The target was a Trichome birefringence-like C-terminal domain-containing protein from Mesangiospermae.

Target sequence: MQDKTIAFVGDSLGRQMFQSMMCMLTGGDDHSHVEDVGKRYGLVVARHAKRPEGWAYRFRRTNTTILYYWSATLCDLEPLRRSDQATGYAMHLDHPPAFLQKNLHRFHVIILNTGHHWNRGKMKANRWQMYVSGAPSHDRDIAVIWKAKNFTIHNVVRWLDDQLPRHPHLKVFYRSLSPRHFFNGEWNTGGTCDNKYPLSKGNSVFRNRSDDAEAERAVRGTGIKLLDITAISRLRDEGHISRYSIRGRGGVQDCLHWCLPGVPDTWNEILAAQL

Starting minibinder sequence: MSRFEELLEEFLSLIVRQLAALIEWYEELKDLPNVPLGSLTYGSGGGGPFTVKEYFEDELEELEEALEAARVFAEEGDEDDAEALEEVIESYFY

A model of the two together, with the target as the first chain:
Amino acid sequence: MQDKTIAFVGDSLGRQMFQSMMCMLTGGDDHSHVEDVGKRYGLVVARHAKRPEGWAYRFRRTNTTILYYWSATLCDLEPLRRSDQATGYAMHLDHPPAFLQKNLHRFHVIILNTGHHWNRGKMKANRWQMYVSGAPSHDRDIAVIWKAKNFTIHNVVRWLDDQLPRHPHLKVFYRSLSPRHFFNGEWNTGGTCDNKYPLSKGNSVFRNRSDDAEAERAVRGTGIKLLDITAISRLRDEGHISRYSIRGRGGVQDCLHWCLPGVPDTWNEILAAQL
Amino acid sequence: MSRFEELLEEFLSLIVRQLAALIEWYEELKDLPNVPLGSLTYGSGGGGPFTVKEYFEDELEELEEALEAARVFAEEGDEDDAEALEEVIESYFY
Repeated sequence: MQDKTIAFVGDSLGRQMFQSMMCMLTGGDDHSHVEDVGKRYGLVVARHAKRPEGWAYRFRRTNTTILYYWSATLCDLEPLRRSDQATGYAMHLDHPPAFLQKNLHRFHVIILNTGHHWNRGKMKANRWQMYVSGAPSHDRDIAVIWKAKNFTIHNVVRWLDDQLPRHPHLKVFYRSLSPRHFFNGEWNTGGTCDNKYPLSKGNSVFRNRSDDAEAERAVRGTGIKLLDITAISRLRDEGHISRYSIRGRGGVQDCLHWCLPGVPDTWNEILAAQL
Repeated sequence: MSRFEELLEEFLSLIVRQLAALIEWYEELKDLPNVPLGSLTYGSGGGGPFTVKEYFEDELEELEEALEAARVFAEEGDEDDAEALEEVIESYFY
């Protein structure tokens, strides 16, 4: 509990784990001794943005800092042209996020995650172009989304492993994929996740909807630890927000994100047992 | 209408409905005392800010990003992009 900085670097499921840890450390009480230290990490609202790319809070009693940095892909996203907003971004699959590189010496625990933003729709919508070794990728295998994801995971994990000897206090976790749950269809064919009771022997137990094998492979033989939460989270099909969110008011069931308090608290308990 | 065009109309309709839901939520909650986000939100994309106003602005930015995605598909997409359009709709809302 001593003088530690814990950094969550990932997508919205990493943000939920961050939110859970904030709630667990404050006990839900706004009177806690918590200081916003985002400025120390450059986590400020840019001139043309409505939100910073992350948040950092210091708990004065323990001198513990909890940080979240948004990185959907765990790689460096570089504008192709700074003067031309329509050109898009280079996804440097072999470069970790610049934020992580710059601040690594300040962290004691890093929890990484990625997965749900690796799809063709996001690539097109954001104009992300895959780069390797500073140039557009010519490799047709990298053009396959799940292969590009796994290549990127391997690269960030190897980069961090190479850093560990220079950072003897650093512990790095890669968190396995948080599953979606849809029953009796998909999001667009009537699928739901508003069941009130946990998974029994239903179809979701037997479906291989998350790909953990590559995360396990990526960390194997490294000093990076797998935070293996996929299997236990798959059993919690009743734990998603479902129709009880703001989005439910608009007729949408959120079958990816979790209620808070809920499943992410379990992830943090598993993490704490390994610190 | 083609499958792509139907999906694009559905995407825009979802964005409009979700904006209306967000505004209604904000109007109900903007005058309440500050409470911890964990006790107020079942939302997916908030994160970070602890006020109702900050949460509203964060969700509004998500909807603005979705609208920009819809614009990219409308301007640059065609029937070959129908599956990609399905994936981005799922990514923003499901």

All structures and binding outcomes described here were computed, and none was measured.

## Candidate 1

Under L to E at position 22, E to R at 64 and E to D at 90, the predicted interface became weaker. Binder position 22 largely lost its hydrophobic contact with target I246, and position 64 lost its salt bridge to target K50. The binder's D90 still paired with target R180, so the other losses seemed likelier causes.

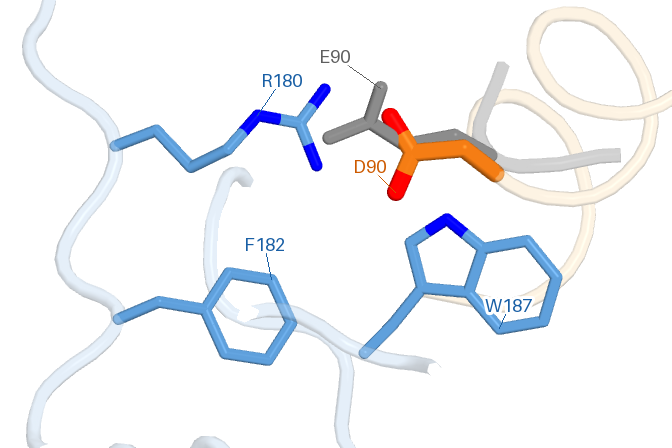
E to D at position 90, with the old side chain gray, the new one orange, and target R180, F182 and W187 blue. These views use one predicted model apiece and draw its polar contacts as dashes; the text follows the consensus of the predictions, so the two can differ.

## Candidate 2

For the variant with R to L at position 17, E to S at 28, S to P at 44 and D to Q at 81, predicted affinity held steady. Hydrogen bonds to target G250 and R247 disappeared, as did salt bridges to target R249 and K124. These were perhaps dispensable, or offset by new packing, including the proline's against target I241.

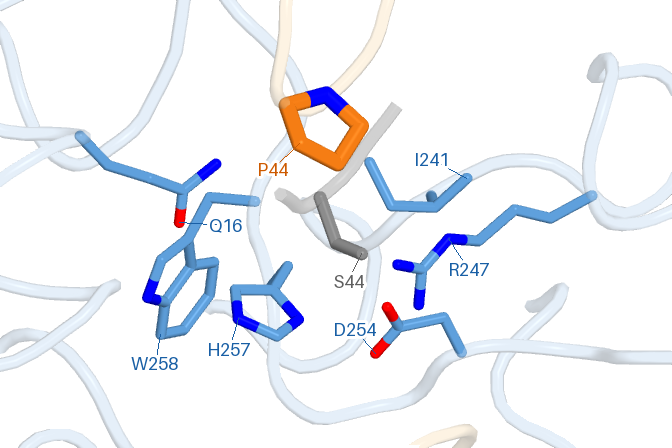
S to P at position 44, with target I241, R247 and H257.

## Candidate 3

Introducing E to D at position 61, F to T at 73 and D to E at 81 brought a large decline in predicted binding. The shorter binder D61 formed salt bridges with target K50 and R51 but lacked glutamate's packing and hydrogen bonds to their backbone, suggesting that reach mattered alongside charge. Target K124 also traded aromatic packing and a salt bridge for a hydrogen bond to the threonine.

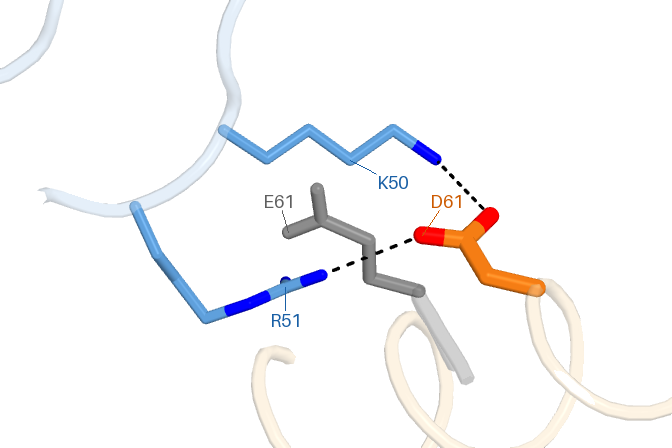
E to D at position 61, with target K50 and R51.

## Candidate 4

Carrying Y to Q at position 42, Y to V at 55, E to D at 57 and D to H at 58, the binder surpassed the incumbent in predicted binding. The histidine replaced a salt bridge to target R51 with hydrogen bonds and reached target W55, while binder D57 settled against target K50. These gains may have outweighed the tyrosines' lost packing against target I241 and I246. All four mutations were carried forward.

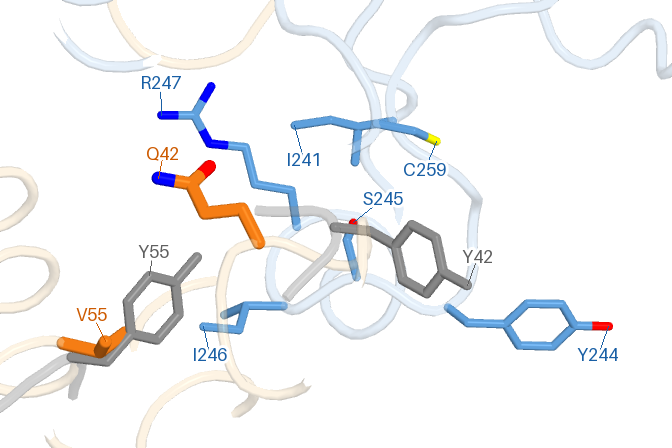
Y to Q at position 42 and Y to V at 55, with target I241, S245, I246 and R247.

## Candidate 5

Under W to Y at position 25, S to Y at 44 and F to E at 93, the modelled interface became much weaker than the new incumbent's. The smaller ring at binder position 25 retained target I246 but lost target R249. Binder E93 placed a charge against nonpolar target W187 and V252, plausibly at a desolvation cost.

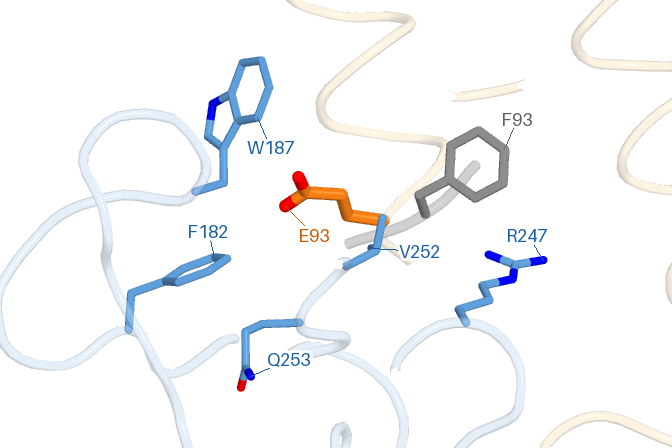
F to E at position 93, with target F182, W187 and V252.

## Candidate 6

With E to K at position 61, F to I at 73, E to R at 83 and E to K at 87, computed affinity declined sharply. The charge reversals removed salt bridges to target R51 and R120, and probably suited these basic patches poorly. The isoleucine only grazed target K124, against which phenylalanine had rested.

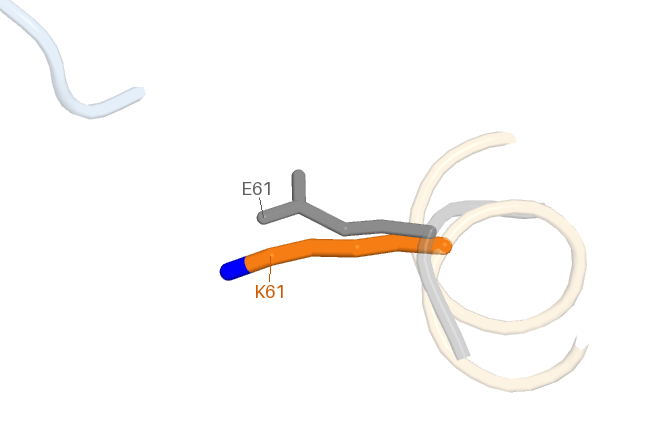
E to K at position 61, with the old binder overlaid on the new pose and no target residue near enough to draw.

## Candidate 7

Introducing H to L at position 58, L to Q at 60, E to Q at 87 and E to D at 90 lowered predicted binding. The binder's L58 still lay against target R51 but made no hydrogen bonds to it, and its neutral Q87 gave up the salt bridge to target R120. Either loss could have contributed.

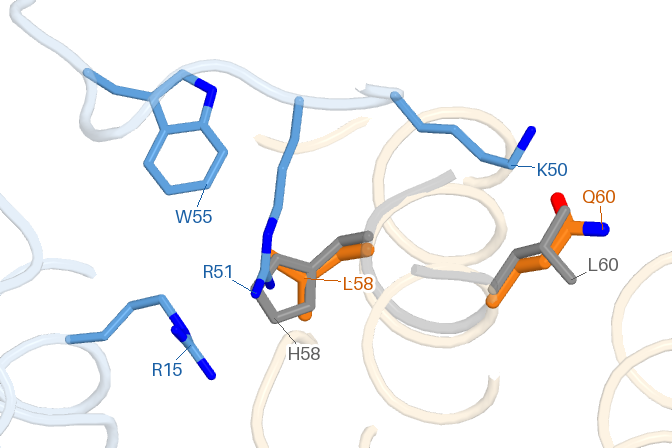
H to L at position 58 and L to Q at 60, with target R15, K50, R51 and W55.

## Candidate 8

Carrying G to Y at position 47, G to S at 48 and H to Q at 58, the binder matched the incumbent in predicted binding. The tyrosine added contacts with target C23 and H31 without net benefit. The glutamine stayed against target R51 and W55, suggesting that histidine's hydrogen bonds were replaceable.

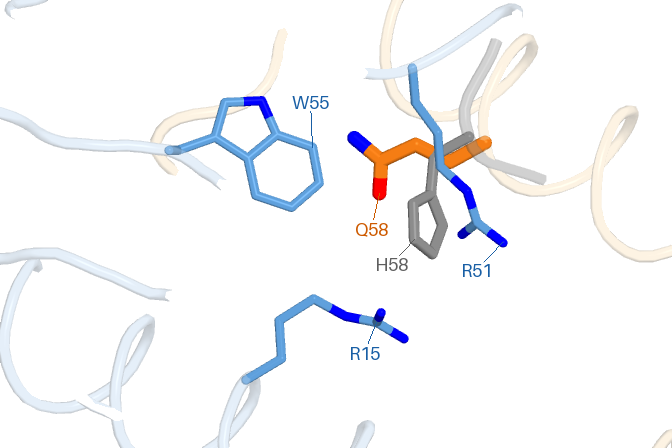
H to Q at position 58, with target R15, R51 and W55.

## Candidate 9

Under R to E at position 17, A to R at 21, E to A at 64 and E to P at 90, the computed interface weakened. Salt bridges to target K50 and R180 vanished, and binder positions 17 and 18 stopped hydrogen bonding to the target backbone. Proline may also have strained the binder's third helix.

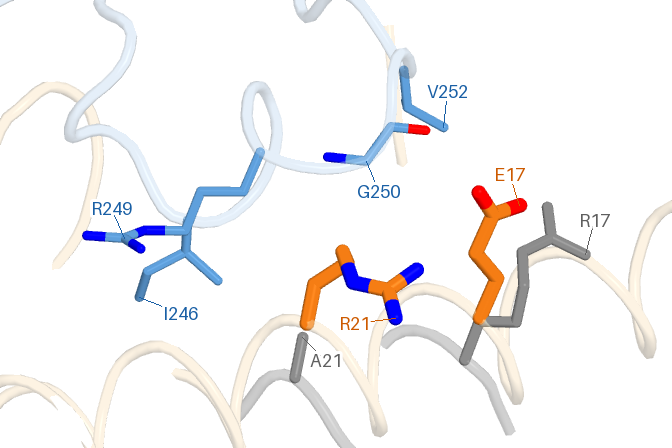
A to R at position 21 and R to E at 17, with target R249, G250 and V252.

## Candidate 10

For the variant with Q to M at position 42, A to Q at 69, I to V at 89 and F to V at 93, predicted affinity fell steeply. Both valines touched target W187, and binder Q69 gained hydrogen bonds to target K122 and N126, so local contacts explained little. Reduced hydrophobic bulk, or the lost salt bridge between binder E83 and target R120, may have contributed.

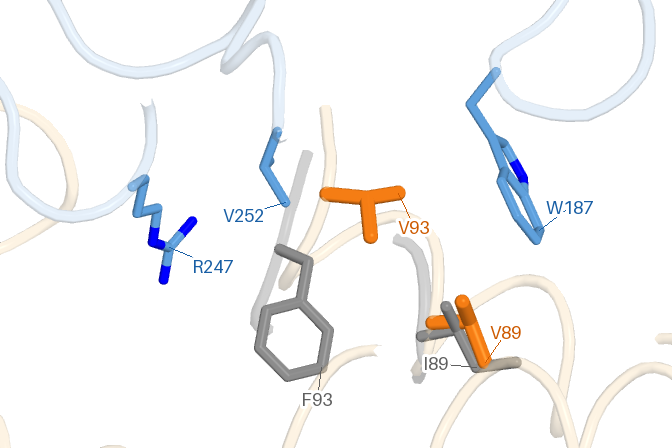
F to V at position 93 and I to V at 89, with target W187, R247 and V252.

## Candidate 11

Introducing E to L at position 62, E to N at 64, E to R at 83 and E to K at 90 produced a decline in modelled binding. The four positions lost their respective salt bridges to target R51, K50, R120 and R180. The new lysine sat beside target R180, where repulsion was likely.

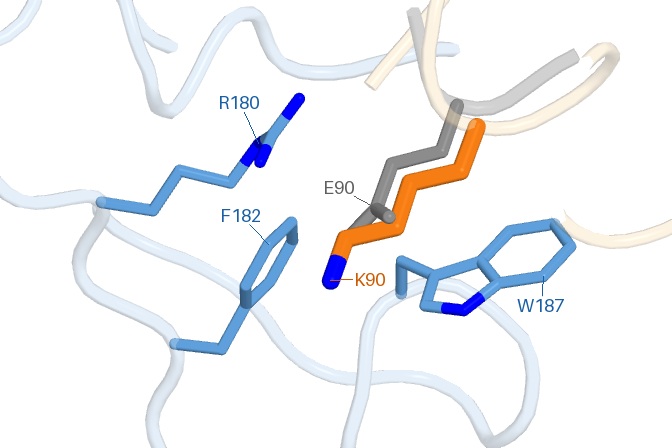
E to K at position 90, with target R180, F182 and W187.

## Candidate 12

Carrying E to I at position 62, A to F at 69, V to L at 72 and E to Q at 90, the binder trailed the incumbent in predicted binding. Packing against target A125 and the glutamine's hydrogen bond to target W187 apparently failed to offset the lost salt bridges to target R51 and R180.

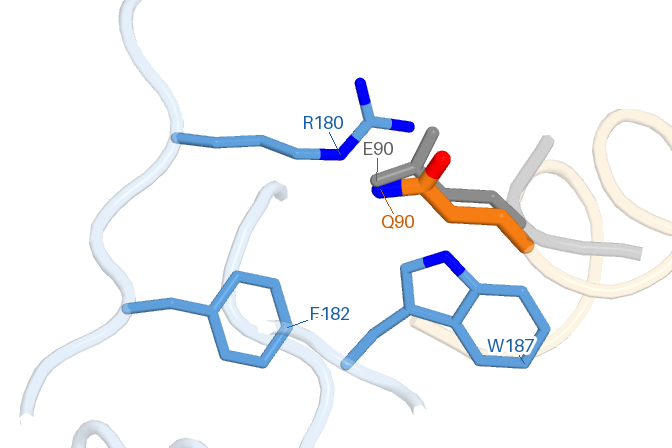
E to Q at position 90, with target R180, F182 and W187.

## Candidate 13

Under T to G at position 41, H to E at 58 and V to A at 88, the predicted interface became neither stronger nor weaker. Binder position 41 had no stable contact before or after. The glutamate formed salt bridges with target R15 and R51, perhaps balancing lost packing, including that of binder position 88 against target K122.

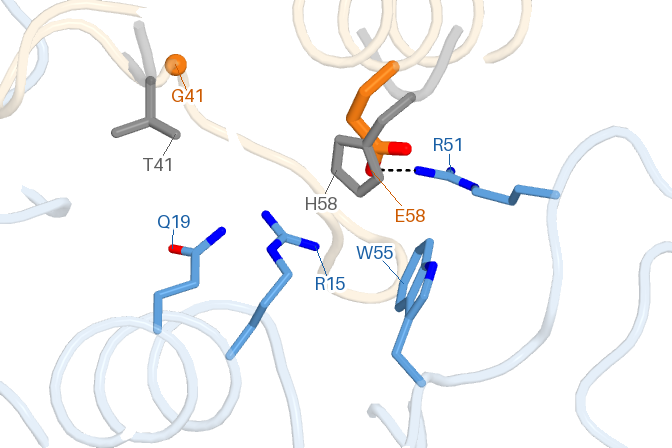
H to E at position 58 and T to G at 41, with target R15, Q19, R51 and W55.

## Candidate 14

With E to F at position 10, Q to Y at 42, S to F at 44 and D to E at 57, computed affinity stayed about level. Binder F44 met target R15, while binder positions 10 and 57 loosened from target W187 and K50, respectively, in what appeared an even exchange.

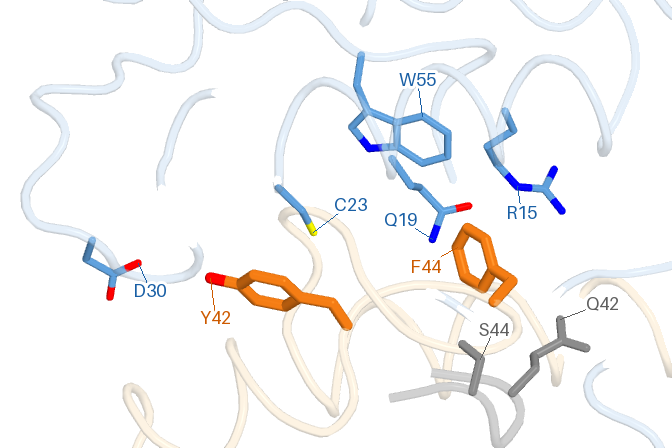
S to F at position 44 and Q to Y at 42, with target R15, Q19 and C23 and the old binder overlaid on the new pose.

## Candidate 15

Introducing P to F at position 49, E to D at 62 and E to F at 90 improved predicted binding. Binder F49 kept target M22 and Y57 and added target H31, while binder D62 preserved the salt bridge to target R51. Binder F90 gave up a salt bridge but lay against target R180, F182 and W187, and no longer held a negative charge near target E186. A ring plausibly suited this aromatic and cationic patch, although no mutation was tested alone. All three were kept.

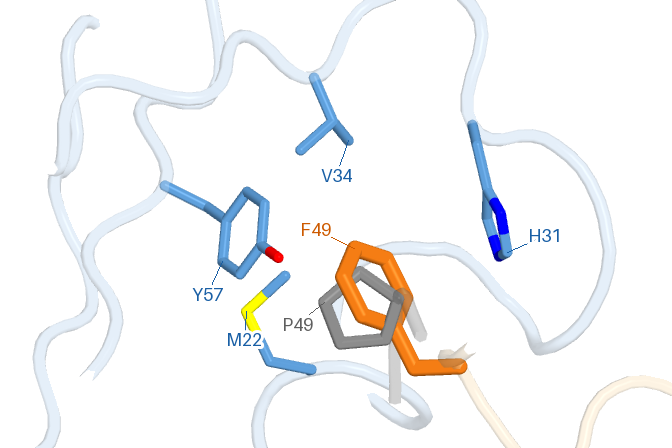
P to F at position 49, with target M22, H31, V34 and Y57.

## Final design and target preferences

Candidate 15, which included the mutations of candidate 4, was the best design overall. Its interface was confidently modelled, and it was predicted to bind better than the starting design.

Final sequence: MSRFEELLEEFLSLIVRQLAALIEWYEELKDLPNVPLGSLTQGSGGGGFFTVKEVFDHELEDLEEALEAARVFAEEGDEDDAEALEEVIFSYFY

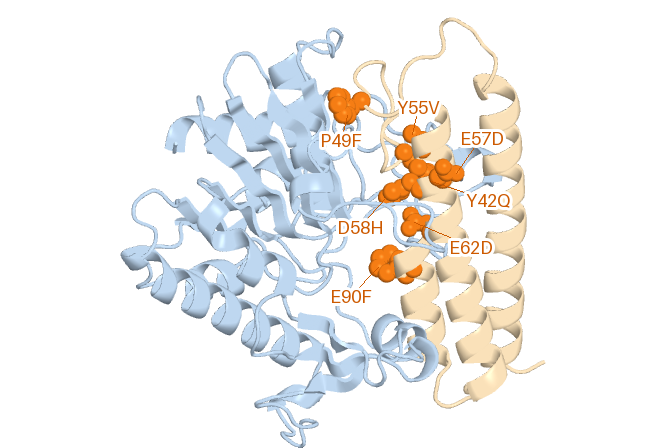
The final complex, with the target pale blue, the binder pale orange and side chains that differ from the start as orange spheres.

Because mutations came in groups, preferences at single positions remained inferences. The predictions favored acidic binder residues facing the target's basic patches: glutamate at 61 and 64 and either acid at 62 for target K50 and R51, and glutamate at 83 and 87 near target R120. Binder position 58 accepted histidine, glutamine or glutamate.

They also favored large aromatic side chains on the binder: tryptophan at 25 against target I246 and R249, and phenylalanine at 49 against target M22, H31 and Y57, at 73 against target K124, at 90 against target R180, F182 and W187, and at 93 near target V252.

The predictions argued against shortening the binder's E61, neutralizing or reversing its acids at 62, 64 and 87, placing positive charge at 61, 83 or 90, and replacing the rings at 25, 73 or 93 with smaller side chains.